The target is CDP-paratose 2-epimerase from Chloroflexota, or possibly one domain of it, and the binder is a 77-residue helical minibinder. All structures and outcomes described here are computed predictions, not laboratory measurements.

Target sequence: MNSQTLVNSPLEKSFNFFANAGNLDRITPPWLRFKIITKTPIMMSRGTEIQYRLKIHRVPVSWTSEIALWEPPVRFVDRQLAGPFKYWNHLHQLSEDGAGRTLITDQVEYRVPFGKFAHSIFVGNDLLKIFEFRNQEVEKILS

Starting binder sequence: MKTLEERYEELARRMREALQRGDADEFYRLVEELENDPELARFIMEEDGLSPAEFAALMRFMAIVGAELIEEARKAQ

The site has two parts. One is a largely helical stretch of the target from F114 to D126, which presents the hydrophobic side chains of F114, F117, I121 and F122. The other runs from K55 to P60, where a loop carrying H57 and R58 joins two strands. Each candidate is made from the parent sequence, meaning the best design so far, and is compared with it.

The first candidate combines L19->I in binder helix 1 with L34->Y in helix 2. L19 lies against target H57, I121 and F122, while L34 touches target F117. Predicted affinity falls sharply, and no reliable bound structure emerges. Isoleucine's branched shape may fit poorly, or tyrosine may crowd its surroundings, but the two effects cannot be separated.

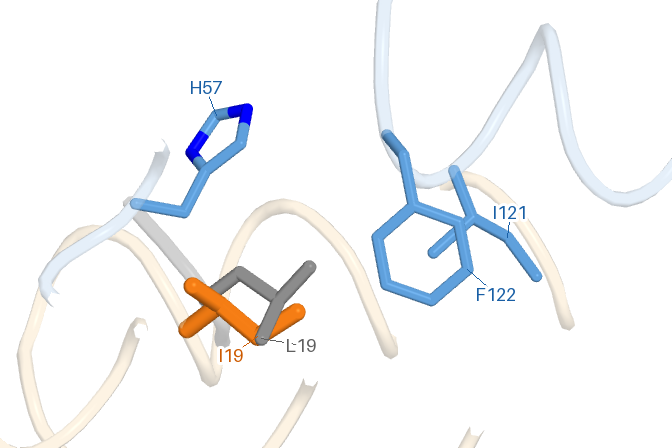
L19->I is overlaid on the parent's pose beside target H57, I121 and F122, with the old side chain gray, the new one orange and target residues blue. These views use one predicted model apiece and draw its polar contacts as dashes; some don't hold up in repeat predictions, and the text doesn't count them.

M62->S changes a helix 4 methionine that rests on target F122. This candidate is a much poorer predicted binder and cannot be placed on the target with confidence. Serine is probably too short and polar to cover the aromatic ring.

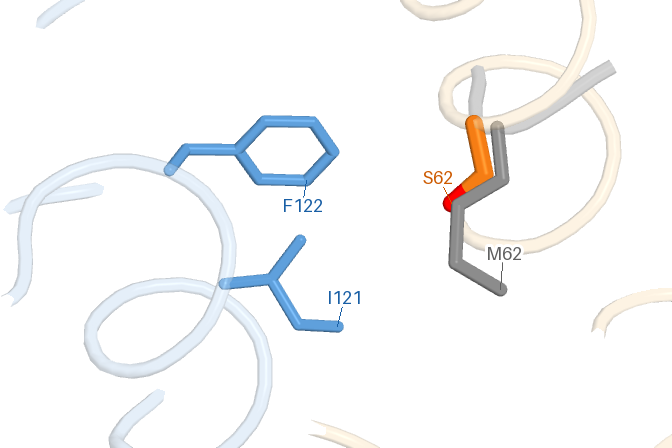
M62->S is overlaid on the parent's pose near target I121 and F122.

D48->K reverses a charge in helix 3, where the aspartate touches target G115 and K116 and hydrogen-bonds to the backbone of F117. The candidate ranks far lower, with no dependable pose. A lysine side chain cannot accept a hydrogen bond from a backbone amide, and its charge may be repelled by target K116.

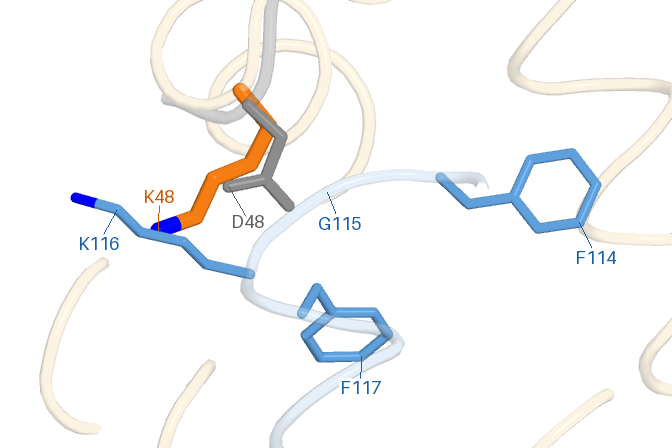
D48->K is set on the parent's pose beside target G115, K116 and F117.

Y8->V replaces a helix 1 tyrosine that both leans on target F117 and hydrogen-bonds to its backbone. The substitution is predicted to be very harmful, and the binder's placement becomes uncertain. Valine lacks the ring's reach and its hydroxyl, so it likely leaves target F117 less well enclosed.

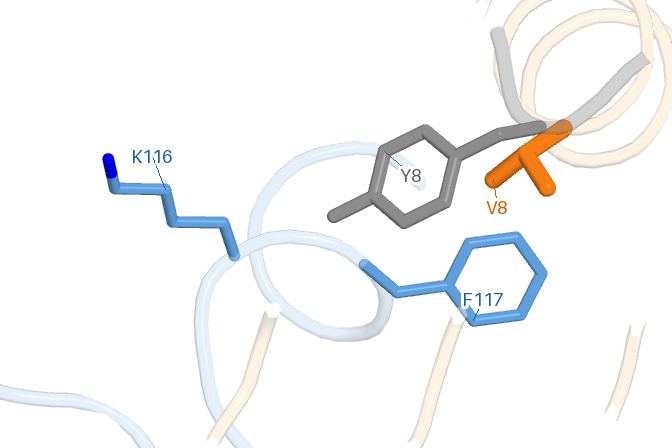
Y8->V is superimposed on the parent's pose with target K116 and F117.

M62->L returns to the methionine lying on target F122. Predicted affinity rises, and the candidate becomes the parent sequence. Leucine keeps that contact, probably supplying the nonpolar bulk that serine lacks with less flexibility than methionine. Elsewhere, binder R16 moves its hydrogen bond from the backbone of target S120 to that of I121 and gains a salt bridge with target D126, which may also contribute.

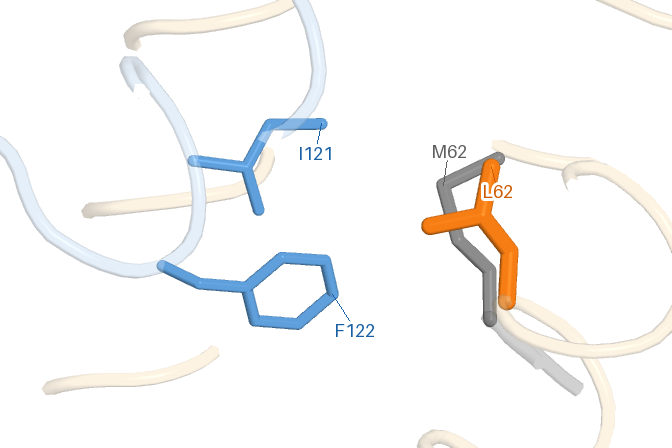
M62->L is shown with target I121 and F122.

A57->P alters a helix 4 alanine in contact with target F114. The result is a poorer predicted binder. Proline still touches F114, so the contacts do not explain the drop; its rigid ring and missing amide hydrogen may strain the helix.

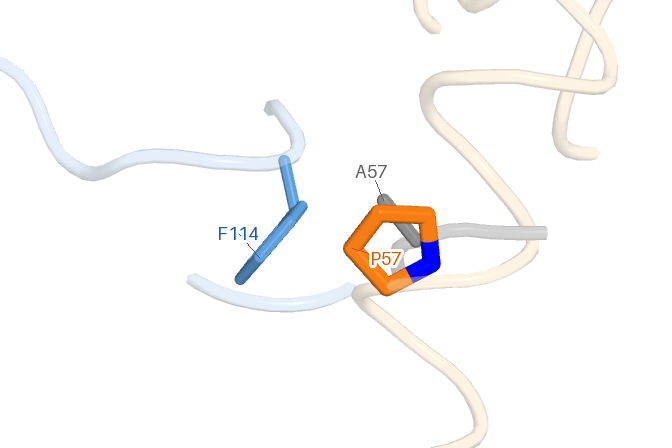
A57->P is shown next to target F114.

The next candidate pairs D48->S with L58->F. In the parent sequence, D48 touches target G115 and K116 and hydrogen-bonds to the backbones of K116 and F117, while L58 in helix 4 meets target F114. The pair ranks higher, and both substitutions are carried forward. S48 retains the contact with target G115 and the bond to F117, and F58 spreads across target F114, F117 and A118. Binder Y8 loses its hydrogen bond to target F117, and binder L34 no longer reaches that residue. The larger ring plausibly fills the hydrophobic patch better while serine preserves a polar anchor, though neither can be credited alone.

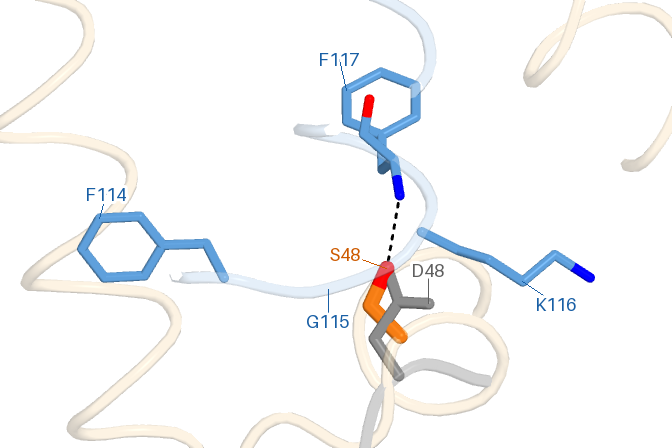
D48->S is shown with target F114, G115, K116 and F117.

R16->P and R21->T come together in helix 1. R16 lies on target I121, hydrogen-bonds to the backbones of I121 and V123, and pairs with D126, whereas R21 only grazes target R58. The combination is predicted to be strongly deleterious and yields no trustworthy complex. Proline is the likelier cause, since it removes a well-connected side chain and tends to break helices, but it is not tested alone.

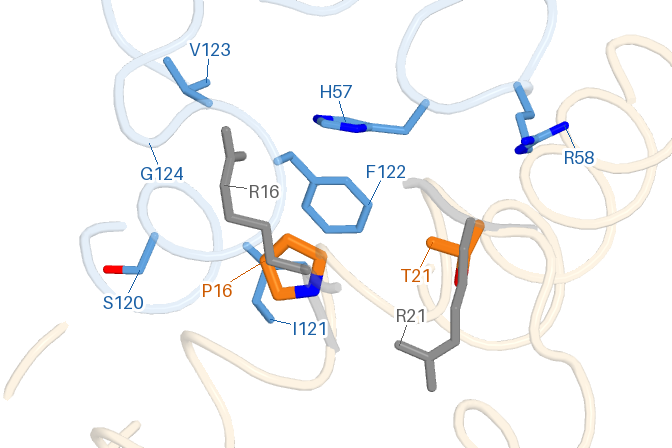
R16->P and R21->T are overlaid on the parent's pose near target H57, R58, S120, I121 and V123.

L19->F enlarges the helix 1 leucine that now touches target H57 and F122. This is a better predicted binder, and it becomes the parent sequence. The ring keeps those partners and adds target I56 and V59, which suggests that it bridges the two parts of the site more fully. Binder F27 also reaches target F122, and binder E47 meets target K116. Binder R16 returns to the backbone of target S120, giving up its bonds to I121, V123 and D126, so that salt bridge appears dispensable.

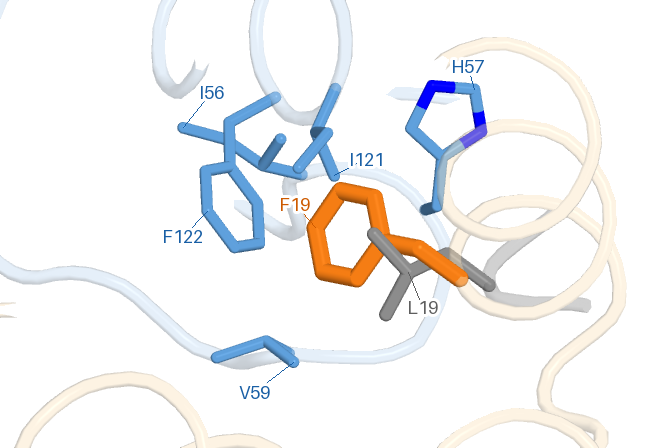
L19->F is shown among target I56, H57, V59, I121 and F122.

L4->D puts a charge early in helix 1, where leucine has no consistent contact with the target. The substitution is predicted to be neutral and is not kept. Aspartate finds no steady partner either, which probably explains the tolerance. Binder Y8 regains its bond to target F117, while binder S48 slips away from target G115.

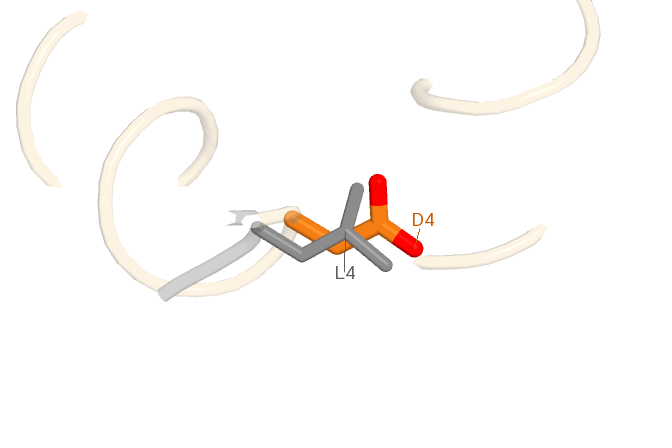
L4->D is shown with no target residue near enough to draw.

F58->M exchanges the ring spanning target F114, F117 and A118 for a flexible chain. Predicted affinity falls. Methionine reaches F114 and F117 but misses A118, and likely fills the space less completely. Binder Y8 and S48 shift just as they do with L4->D, so those shifts are unlikely to be the cause.

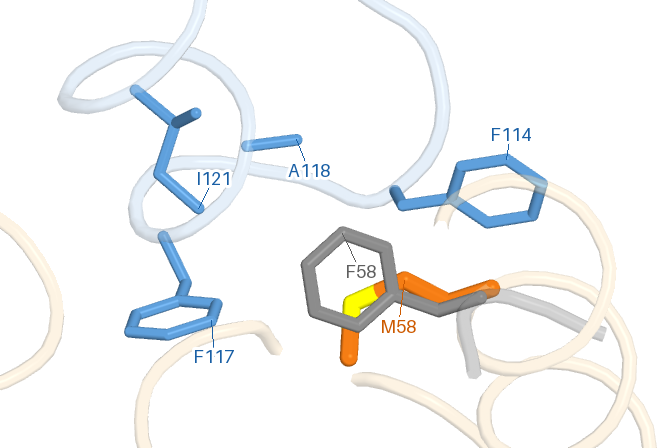
F58->M is shown with target F114, F117, A118 and I121.

L69->F changes a helix 4 leucine that only brushes target R58 and V59. The candidate ranks much lower. Phenylalanine does settle against both residues, and the backbone of binder Q20 gains a hydrogen bond to target H57, but binder E68 loses target V59 and binder S48 loses target G115. These contacts do not readily explain so large a drop, though the ring may crowd this edge of the interface.

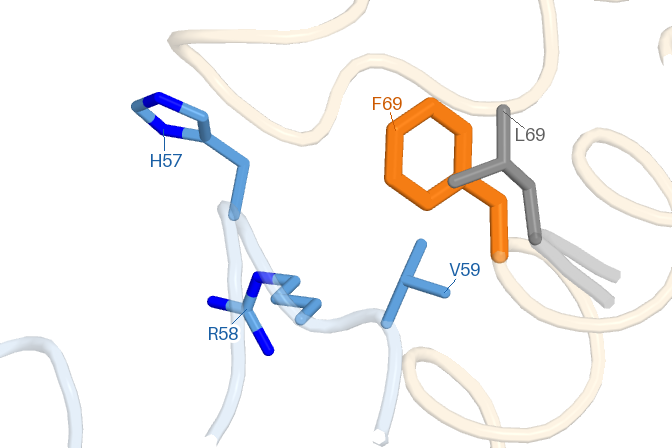
L69->F is shown beside target H57, R58 and V59.

Another candidate joins R16->H to F58->R. R16 hydrogen-bonds to the backbone of target S120 and rests on I121, and F58 covers target F114, F117 and A118. Predicted affinity falls steeply, leaving the bound arrangement unresolved. A charge in that hydrophobic patch is probably costly, and histidine may fall short of the target backbone; either or both could be responsible.

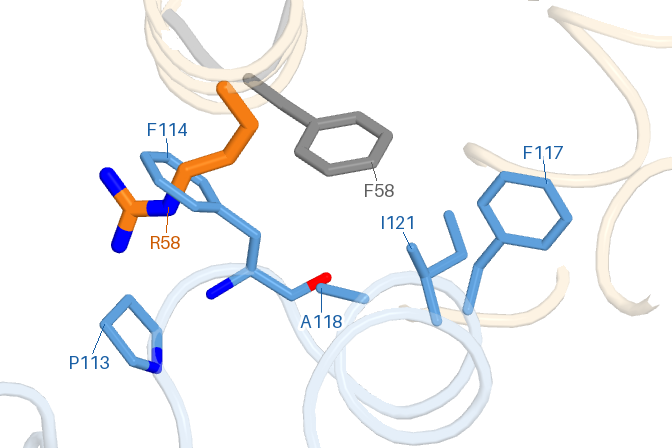
F58->R is superimposed on the parent's pose near target F114, F117, A118 and I121.

F58->I, made alone, puts an aliphatic side chain in place of the ring on target F114, F117 and A118. It is predicted to be highly deleterious, and no credible pose results. Hydrophobicity alone seems insufficient. Isoleucine branches next to the backbone, which may limit its reach and suit the helix less than leucine, methionine or phenylalanine.

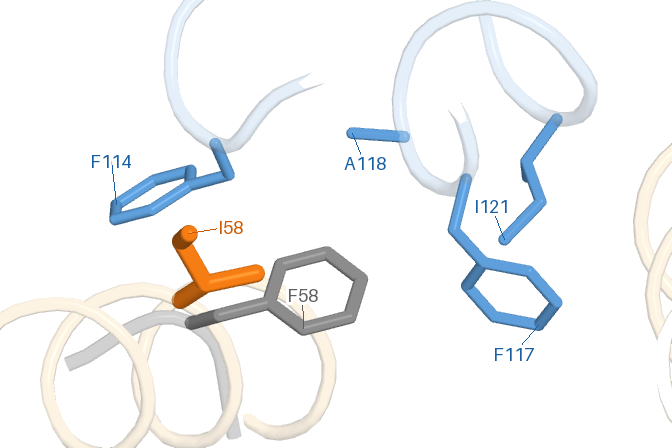
F58->I is set on the parent's pose with target F114, F117, A118 and I121.

F58->V replaces the same ring, with the same target neighbors. This candidate is a far poorer predicted binder, also without a reliable placement. Valine shares isoleucine's branching and is smaller still, supporting the inference that this position rewards reach and a broad surface.

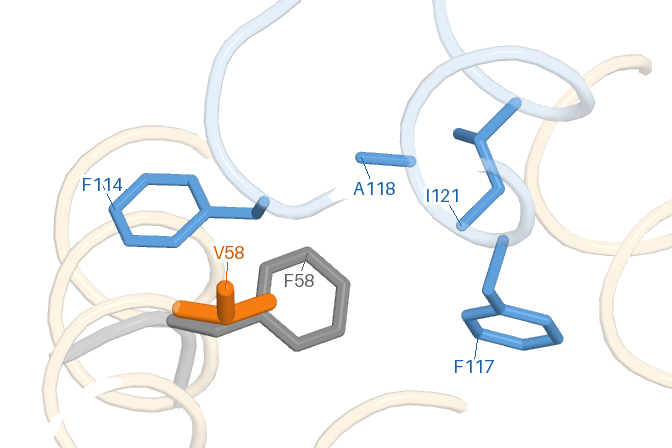
F58->V is overlaid on the parent's pose beside target F114, F117, A118 and I121.

A63->R and E68->I both lie in helix 4. A63 has no persistent target contact, and E68 sits against target V59. Together they are predicted to be beneficial, and both enter the parent sequence. I68 stays on target V59, while R63 finds no regular target partner. Isoleucine is plausibly a better match for valine than a charged glutamate is, but arginine could act through the binder's overall charge or stability, and neither substitution is isolated.

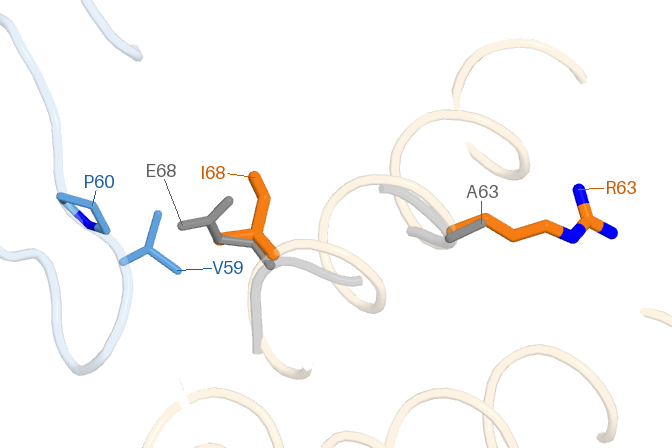
E68->I and A63->R are shown with target V59 and P60.

I44->V trims a helix 3 side chain that touches target F117. The candidate ranks about the same, so the parent sequence keeps isoleucine. Valine maintains the contact, suggesting that the extra carbon matters little here.

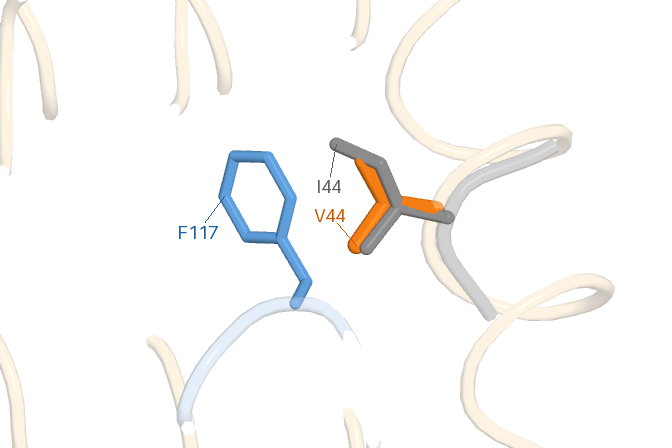
I44->V is shown next to target F117.

The best design overall carries L19->F, D48->S, L58->F, M62->L, A63->R and E68->I. It is a far better predicted binder than the starting design, and its interface is modelled with confidence.

Final binder sequence: MKTLEERYEELARRMREAFQRGDADEFYRLVEELENDPELARFIMEESGLSPAEFAAFMRFLRIVGAILIEEARKAQ

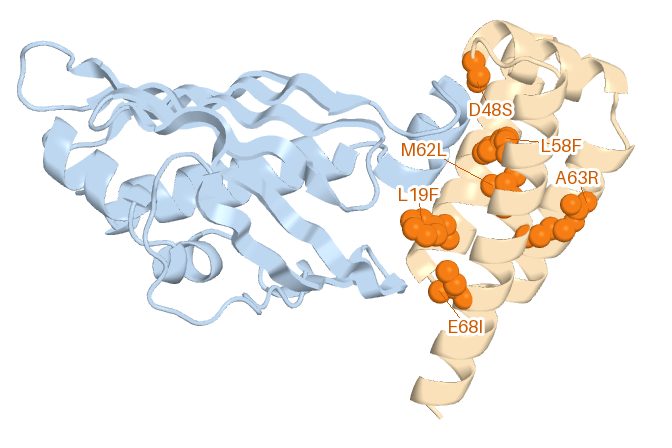
The whole final complex is shown with the target pale blue, the binder pale orange and the side chains that differ from the start as orange spheres.

The predictions favor a binder that encloses target F114, F117 and F122 in well-fitted hydrophobic side chains. Phenylalanine is the preferred residue among those tried at binder position 58, where it spans target F114, F117 and A118, and at position 19, where it links target F122 to I56, H57 and V59. Leucine is favored at position 62, joining binder F27, F61 and V65 around target F122. Tyrosine is much preferred to valine at position 8 against target F117, whereas position 44 accepts isoleucine or valine.

Around this core, the favored designs hydrogen-bond to the target backbone through a short polar residue at binder position 48 and arginine at 16, and the best sets isoleucine at 68 against target V59. The evidence for S48, R16, R63 and I68 comes only from paired substitutions. The predictions argue against lysine at binder position 48, serine at 62, short branched residues at 58 and proline at 57, and less directly against a charge at 58 or proline at 16. They also disfavor phenylalanine at 69, even though it lies more fully against the target than the leucine it replaces.